# Antibody Fv against replication protein RepA

Target, RepA from Candidatus Aenigmatarchaeota archaeon: MPETLEGFVSPRRLPSIGRRVSEIGKGDVRVRLLGTVIDRKDNVIVIDDGTGKINVTFEEPVNFDANRLVRVFGRAIPMEEGFEIQGEVIQDMKDLDLDLYRKVNELEKANV

Starting Fv, numbered sequentially along VH and along VL: VH: EVQLVESGGGLVQPGGSLRLSCAASEFTISNYYMSWVRQAPGKGLEWVSVIYRGGSTYYADSVKGRFTISRDNSKNTLYLQMNSLRAEDTGVYYCARIFAGRYLYWGQGTLVTVSS VL: DIQMTQSPSSLSASVGDRVTITCQASQDIDDFLNWYQQKPGKAPKLLIFDANYLKTGVPSRFSASGSGTDFTFTISSLQPEDIATYYCHQNLEMPNTFGQGTRLEIK

Structure prediction before any mutation:
């Protein structure tokens, strides 16, 4: 069999790229972030991941307690200074093994 | 339920000015990206302008320098100031709320006619 | 600017027919493409986002596929209420451009 993709399932949406706030840059469109919620108002939260703080907006208001560890998937939007995220998915990461998470992310970057 | 209601359309002579309004309800306009999209009679949709949540504004080349998007957060209202109007600006003007590139909520539109 | 070209510009089909509309981008836009329906006299309505995700509440007869530059929108079994103009819309970069539209009529 040829090694072509002709019989492959239809192209899938490109996965998000794992980023720390300080790493978000020009060319990033879909990102995922892990950080602590430090503020919340209406449909906007602020996430702090130790490298920076970033506003994350959602389609509808979200109900996450402050100080929750969350993972956000969304679109990085360039601003005049820095970025903000239009969050599509938010996950409570209360039981996350942070060391393992960091190792998985480093391996994902190395395999690109 | 989220609603957007445009107003301020009408008949205006070339070179004239008009201000469109879009009243928003059930959400805080300053928390979202808001846009104007127009449609000439019998034609397709054309993006006109966007205001970002943070206040940055962007315009289509066809209107740049003549149109100004703005908002009044105390009235929860989006505006489009249209100056130096031309016949080709004739059409229905929609405001829309955007999220992640998705134009999810639209008003009913307001007709602008630029004619002698 | 990214140009979006739809085909066909118009079509007529019978109730129950499978309808296919295509959209071509002038450059690679990955899956940053949405499909809108505009019924006569109404504002547009989002049907499909990110190339192939059906918005909640949209009937399952609507579907879409594609990535890169070539995209397809399908109605599996045309219904009378599907009379509308359909637009593709790229949202990768500003200006976010619409296709010229495809007007769909029922025979």
């Amino acid at each position: 069999m040829p090694e072509t993709l002709e019989g492959f399932v239809s192209p899938r949406r490109l996965p998000s790229i794992g980023r720390r706030v300080s790493e978000i840059g020009k060319g990033d469109v879909r990102v995922r972030l892990l950080g602590t919620v430090i503020d919340r108002k209406d449909n906007v939260i602020v996430i702090d991941d130790g490298t920076g703080k970033i506003n994350v907006t959602f389609e509808e208001p979200v109900n996450f307690d402050a100080n929750r560890l969350v993972r956000v998937f969304g679109r990085a939007i360039p601003m005049e200074e820095g970025f903000e995220i239009q969050g599509e998915v938010i996950q409570d990461m209360k039981d996350l093994d942070l060391d393992l998470y960091r190792k998985v992310n480093e391996l994902e970057k190395a395999n690109v | 339920e989220v609603q957007l209601v445009e107003s301020g359309g009408g008949l205006v002579q070339p070179g004239g000015s008009l201000r469109l309004s879009c009243a928003a309800s059930e959400f805080t306009i300053s928390n979202y990206y808001m846009s104007w999209v127009r449609q000439a009679p019998g034609k397709g949709l054309e993006w006109v302008s966007v205001i970002y949540r943070g206040g940055s504004t962007y315009y289509a080349d066809s209107v740049k320098g003549r149109f100004t998007i703005s908002r009044d957060n105390s009235k929860n209202t989006l505006y489009l100031q249209m100056n130096s109007l031309r016949a080709e600006d004739t059409g229905v003007y929609y405001c829309a709320r955007i999220f992640a590139g998705r134009y999810l909520y639209w008003g009913q539109g307001t007709l602008v006619t630029v004619s002698s | 600017d990214i140009q979006m070209t739809q085909s066909p510009s118009s079509l007529s089909a019978s109730v129950g027919d499978r309808v296919t509309i295509t959209c071509q981008a002038s450059q690679d836009i990955d899956d940053f493409l949405n499909w809108y329906q505009q019924k006569p006299g109404k504002a547009p309505k989002l049907l499909i986002f990110d190339a192939n995700y059906l918005k909640t509440g949209v009937p399952s007869r609507f579907s879409a596929s594609g990535s890169g530059t070539d995209f397809t929108f399908t109605i599996s079994s045309l219904q009378p209420e599907d009379i509308a103009t359909y637009y593709c819309h790229q949202n990768l970069e500003m200006p976010n451009t619409f296709g010229q539209g495809t007007r769909l009529e029922i025979k």

All structures and binding effects are model predictions, so experiments might show otherwise.

## Around target E59 and E60

The first variant was VH S56T/R97K. VH S56 had no stable contact, while R97 in CDR-H3 formed salt bridges with target E59 and E60 and hydrogen-bonded to the E59 backbone. Predicted binding went down, leaving the starting design as the current lead. VH T56 grazed target E80, and VH K97 held no lasting contact. Lysine kept the charge, so the site may need arginine's reach and multiple hydrogen-bond donors.

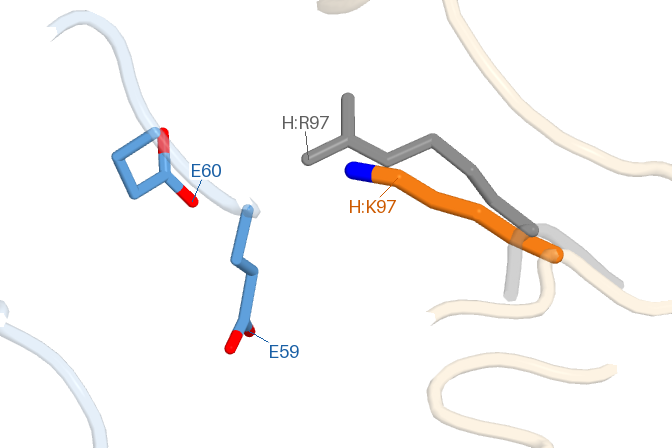
VH R97K near target E59 and E60, with the old side chain gray, the new one orange and target residues blue. Only one of the repeated predictions is pictured each time, with dashes for its possible hydrogen bonds; only those that persist from model to model count as bonds in the text.

In VH Y105H with VL N52I, the original tyrosine grazed target E59 and E60, and the asparagine had no regular partner. All told, the variant was predicted to bind about as well, and was not kept. The histidine stayed peripheral and the isoleucine brushed target R12. Two polar contacts elsewhere disappeared without evident cost.

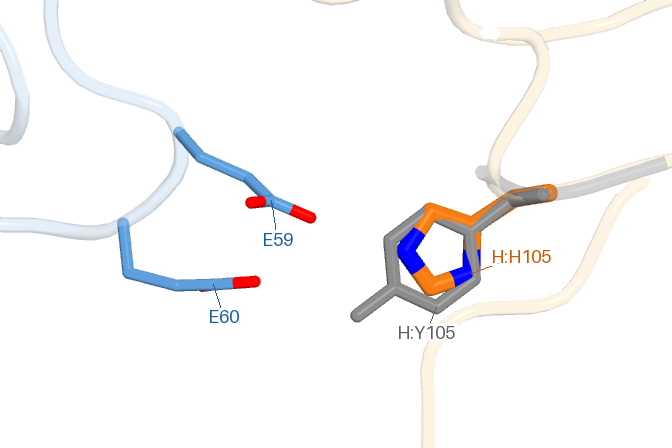
VH Y105H beside target E59 and E60.

VH Y32S/Y33Q/R97L replaced the salt-bridging arginine and two CDR-H1 tyrosines. VH Y32 lay against target N43 and hydrogen-bonded to the E59 backbone; VH Y33 covered target I77, E84 and Q86, hydrogen-bonding to E84. Engagement was predicted to be severely impaired. No reliable pose emerged, plausibly because three anchors went at once.

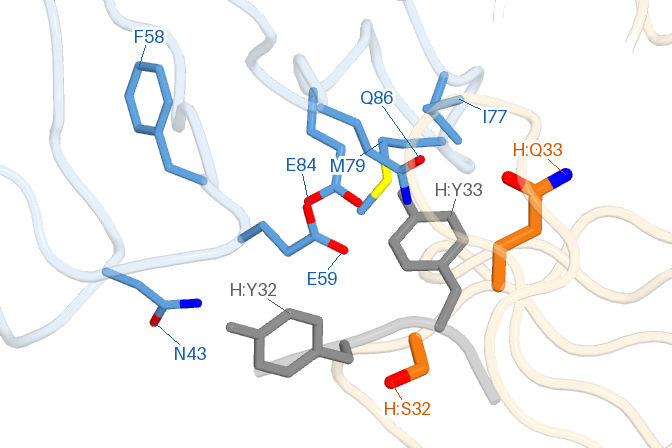
VH Y32S/Y33Q with target N43, E59, I77, E84 and Q86.

## VL and target R75

VH R97V with VL N91T changed the same arginine and a CDR-L3 asparagine whose backbone and side chain hydrogen-bonded to target R75. Modelled binding fell sharply, and the Fv could not be placed with confidence. Valine cannot form salt bridges, a likely cost, though neither mutation was tested alone.

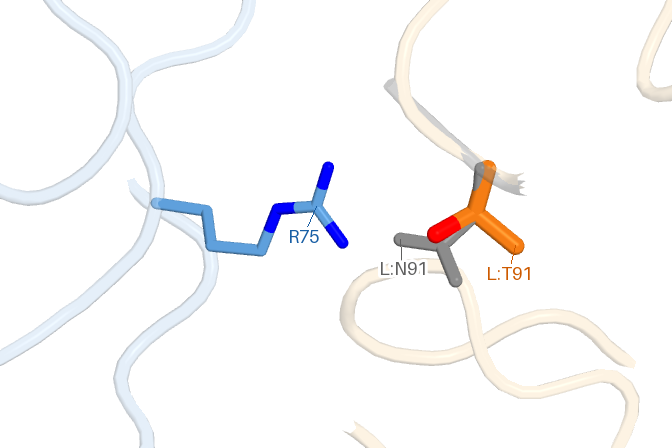
VL N91T near target R75, with the variant overlaid on the earlier pose.

VH L104F with VL F32G altered a leucine resting on target E59 and a ring spanning target V29, R30 and R75. Overall, the variant was predicted to bind far more weakly. VH F104 only skimmed target E59, and VL G32 made no stable contact. Losing the ring probably removed useful packing against the two target arginines.

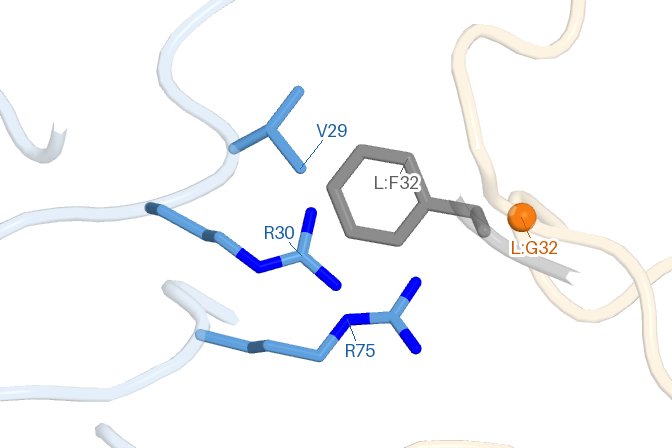
VL F32G with target V29, R30 and R75.

## The target I77 and M79 patch

VH Y33N/G54R came with VL Y53G. VH Y33 had covered target I77, E84 and Q86, VH G54 had grazed target M79, and VL Y53 had no consistent partner. The model indicated greatly impaired engagement. VH R54 packed against target M79 and VL G53 brushed target V9 and P11, but VH N33 scarcely reached target E84 and Q86. The gains apparently could not replace an aromatic ring.

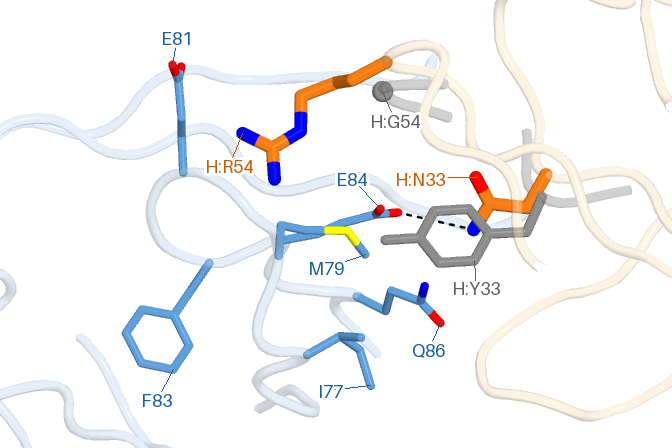
VH Y33N/G54R with target I77, M79, E84 and Q86.

VH Y52S/S56A changed a CDR-H2 tyrosine lying on target I77 and the unengaged serine. Predicted binding dropped steeply. Neither new residue held a contact, and VH Y33 lost its packing on target I77 and Q86 and its bond to E84. This suggested that VH Y52 helped position the neighbouring ring.

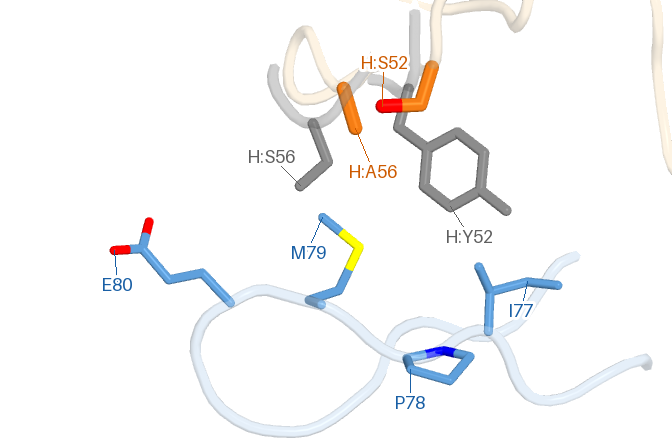
VH Y52S/S56A near target I77, P78, M79 and E80.

## Target R75, Q86 and their surroundings

In VH G54D/A100E, the original glycine grazed target M79, while the alanine touched target E88 and used its backbone to hydrogen-bond to target R75 and Q86. All told, the variant was predicted to bind more strongly and became the current lead. VH D54 packed against target M79. VH E100 kept both backbone bonds and added packing on target R75, which gained a bond to the VL L92 backbone and lost one to VL N91. The added packing may have outweighed repulsion between VH E100 and target E88.

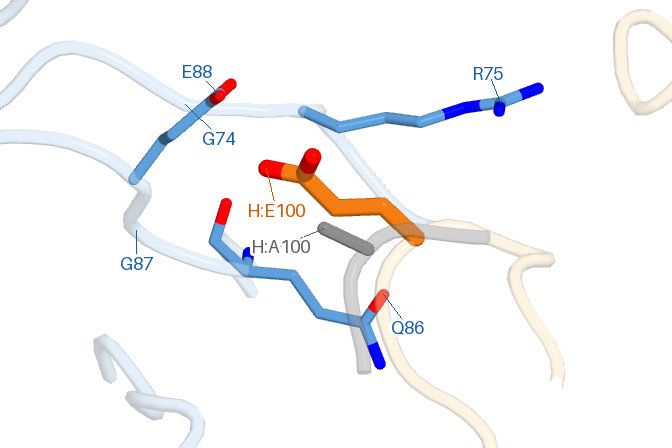
VH A100E among target R75, Q86 and E88.

VH Y32L/G101T replaced the tyrosine linking target N43 and E59, and a glycine just reaching target Q86. Engagement was expected to suffer heavily. VH T101 packed against and hydrogen-bonded to target R75, but VH L32 merely brushed target N43. VH N31, R53 and R97 each lost a contact, so the tyrosine may have steadied that side of the interface.

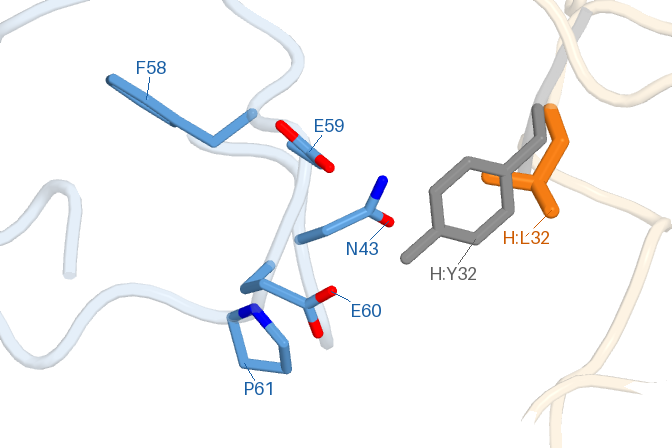
VH Y32L with target N43, E59 and E60.

VH D54N was combined with VL D50L/L92V. VH D54 had rested on target M79, VL D50 had formed salt bridges with target R12 and R30 near E88, and the VL L92 backbone had bonded to target R75. Computed binding moved downward. VL V92 kept that bond, but VH N54 and VL L50 made only glancing contacts, and VH Y32 and E100 each lost a hydrogen bond. The missing salt bridges probably cost more than was gained by relieving repulsion from target E88.

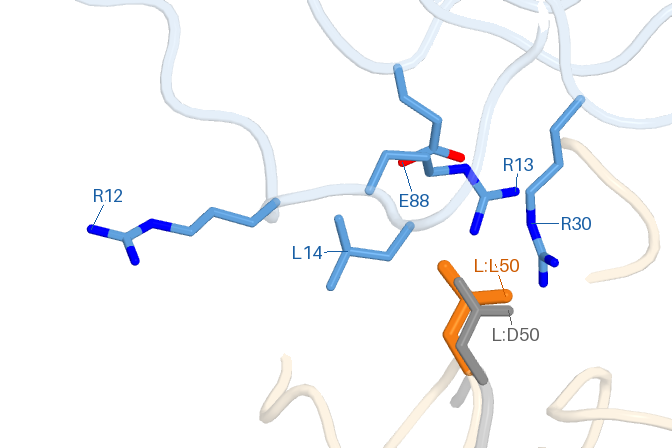
VL D50L with target R12, R13, R30 and E88.

VH Y33R/Y52F with VL D31N changed both rings on target I77 and an aspartate salt-bridged to target R30. Overall, the variant was predicted to bind much more weakly. With no dependable pose, contacts could not explain the result, though arginine seemed a poor match for the hydrophobic patch.

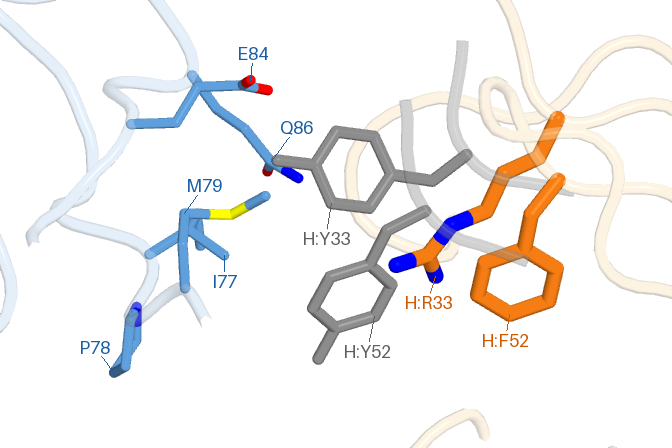
VH Y33R/Y52F near target I77, M79, E84 and Q86.

VH G101F with VL N52D replaced the glycine near target Q86 and an asparagine without a stable partner. Predicted engagement was enhanced, making this the current lead. VH F101 packed against target R75 and I77, and VL D52 formed a salt bridge with target R13. Either the added hydrophobic surface or the charge pairing could have been responsible.

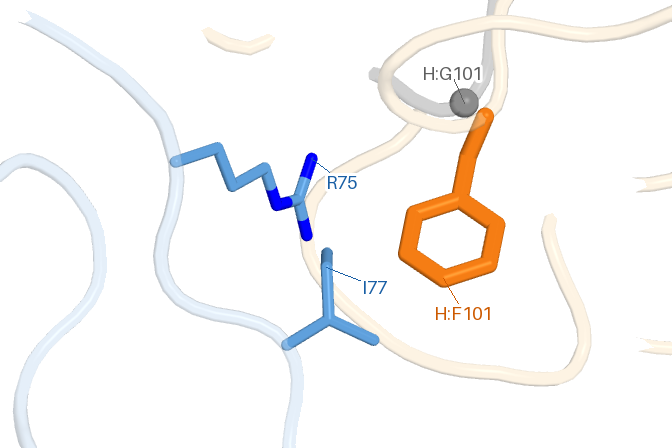
VH G101F beside target R75 and I77.

## VH loops across the target strands

In VH S56G/F99H, the original serine grazed target E80 and the phenylalanine lay across target T57, F58, E59, Q86 and G87. Predicted binding stayed about level, and the current lead stood. VH G56 had no regular contact. VH H99 packed against target F58, E59 and Q86 and hydrogen-bonded to the G87 backbone, perhaps offsetting the reduced packing.

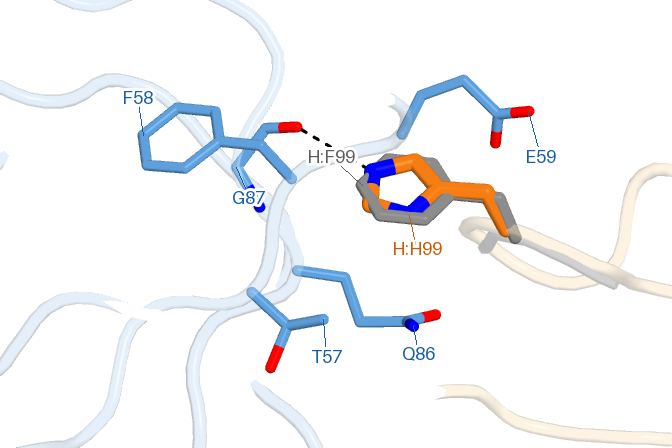
VH F99H with target T57, F58, E59, Q86 and G87.

VH Y33F/F99H/L104M revisited that phenylalanine, along with the tyrosine bonded to target E84 and the leucine on target E59. Taken together, the mutations were predicted to strengthen binding, and the variant became the current lead. VH F33 gave up the hydrogen bond and covered target I77 and M79. VH H99 again bonded to target G87, VH M104 stayed on target E59, and VH D54 gained a bond to the target E80 backbone. A nonpolar ring may suit the hydrophobic patch better, although VH Y33F was not isolated.

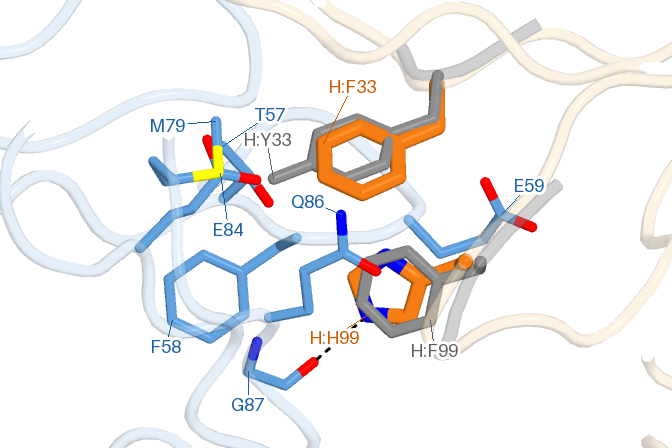
VH Y33F/F99H with target F58, E59, M79, E84, Q86 and G87.

VH S56R/F101Y altered the serine skimming target E80 and the ring on target R75 and I77. Modelled engagement was essentially preserved, and the mutations were not carried forward. VH R56 packed against target E80 without a salt bridge. VH Y101 kept the same partners, suggesting that its hydroxyl added little.

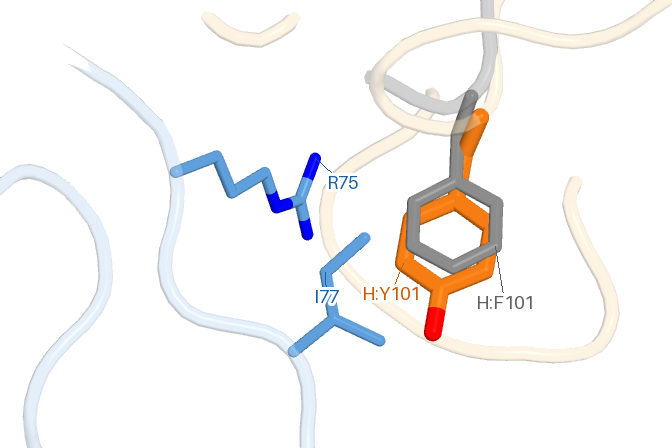
VH F101Y beside target R75 and I77.

VH Y32H/F33S/E100R changed the tyrosine on target N43 and E59, the phenylalanine on target I77 and M79, and the glutamate on target R75 and Q86. Predicted binding fell a long way, with no trustworthy pose. Lost aromatic packing and repulsion from target R75 were both possible causes.

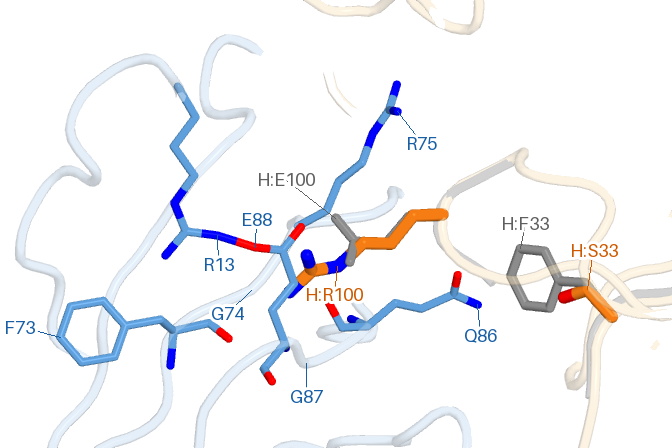
VH F33S/E100R, overlaid on the earlier pose, with target R75, Q86 and E88.

## The whole interface

The best design carried VH Y33F/G54D/F99H/A100E/G101F/L104M and VL N52D. It had a confidently modelled interface and was predicted to bind far better than the start, although the VL D52 salt bridge did not persist.

Final sequence: VH: EVQLVESGGGLVQPGGSLRLSCAASEFTISNYFMSWVRQAPGKGLEWVSVIYRDGSTYYADSVKGRFTISRDNSKNTLYLQMNSLRAEDTGVYYCARIHEFRYMYWGQGTLVTVSS VL: DIQMTQSPSSLSASVGDRVTITCQASQDIDDFLNWYQQKPGKAPKLLIFDADYLKTGVPSRFSASGSGTDFTFTISSLQPEDIATYYCHQNLEMPNTFGQGTRLEIK

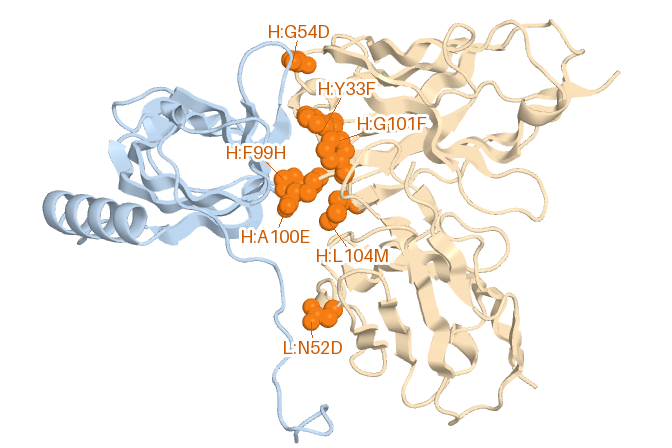
The final complex, with the target pale blue, the binder pale orange and side chains that differ from the start as orange spheres.

The predictions favored an aromatic centre: VH F33, Y52 and F101 over target I77, M79 and R75, flanked by VH Y32 on target N43 and E59 and VL F32 on target V29, R30 and R75. VH 99 accepted phenylalanine or histidine, and VH 101 phenylalanine or tyrosine.

Around that centre they favored complementary charges: VH R97 for target E59 and E60, VH R53 and R102 (neither varied) for target E84 and E88, and VL D31 and D50 for target R30. VH D54 and E100 were favored as a pair despite nearby target acids.

The changes to avoid, judging from predictions for combined mutations, were replacing VH R97, neutralizing VL D31 or D50, and removing the rings at VH 32, 33 or 52 or VL 32.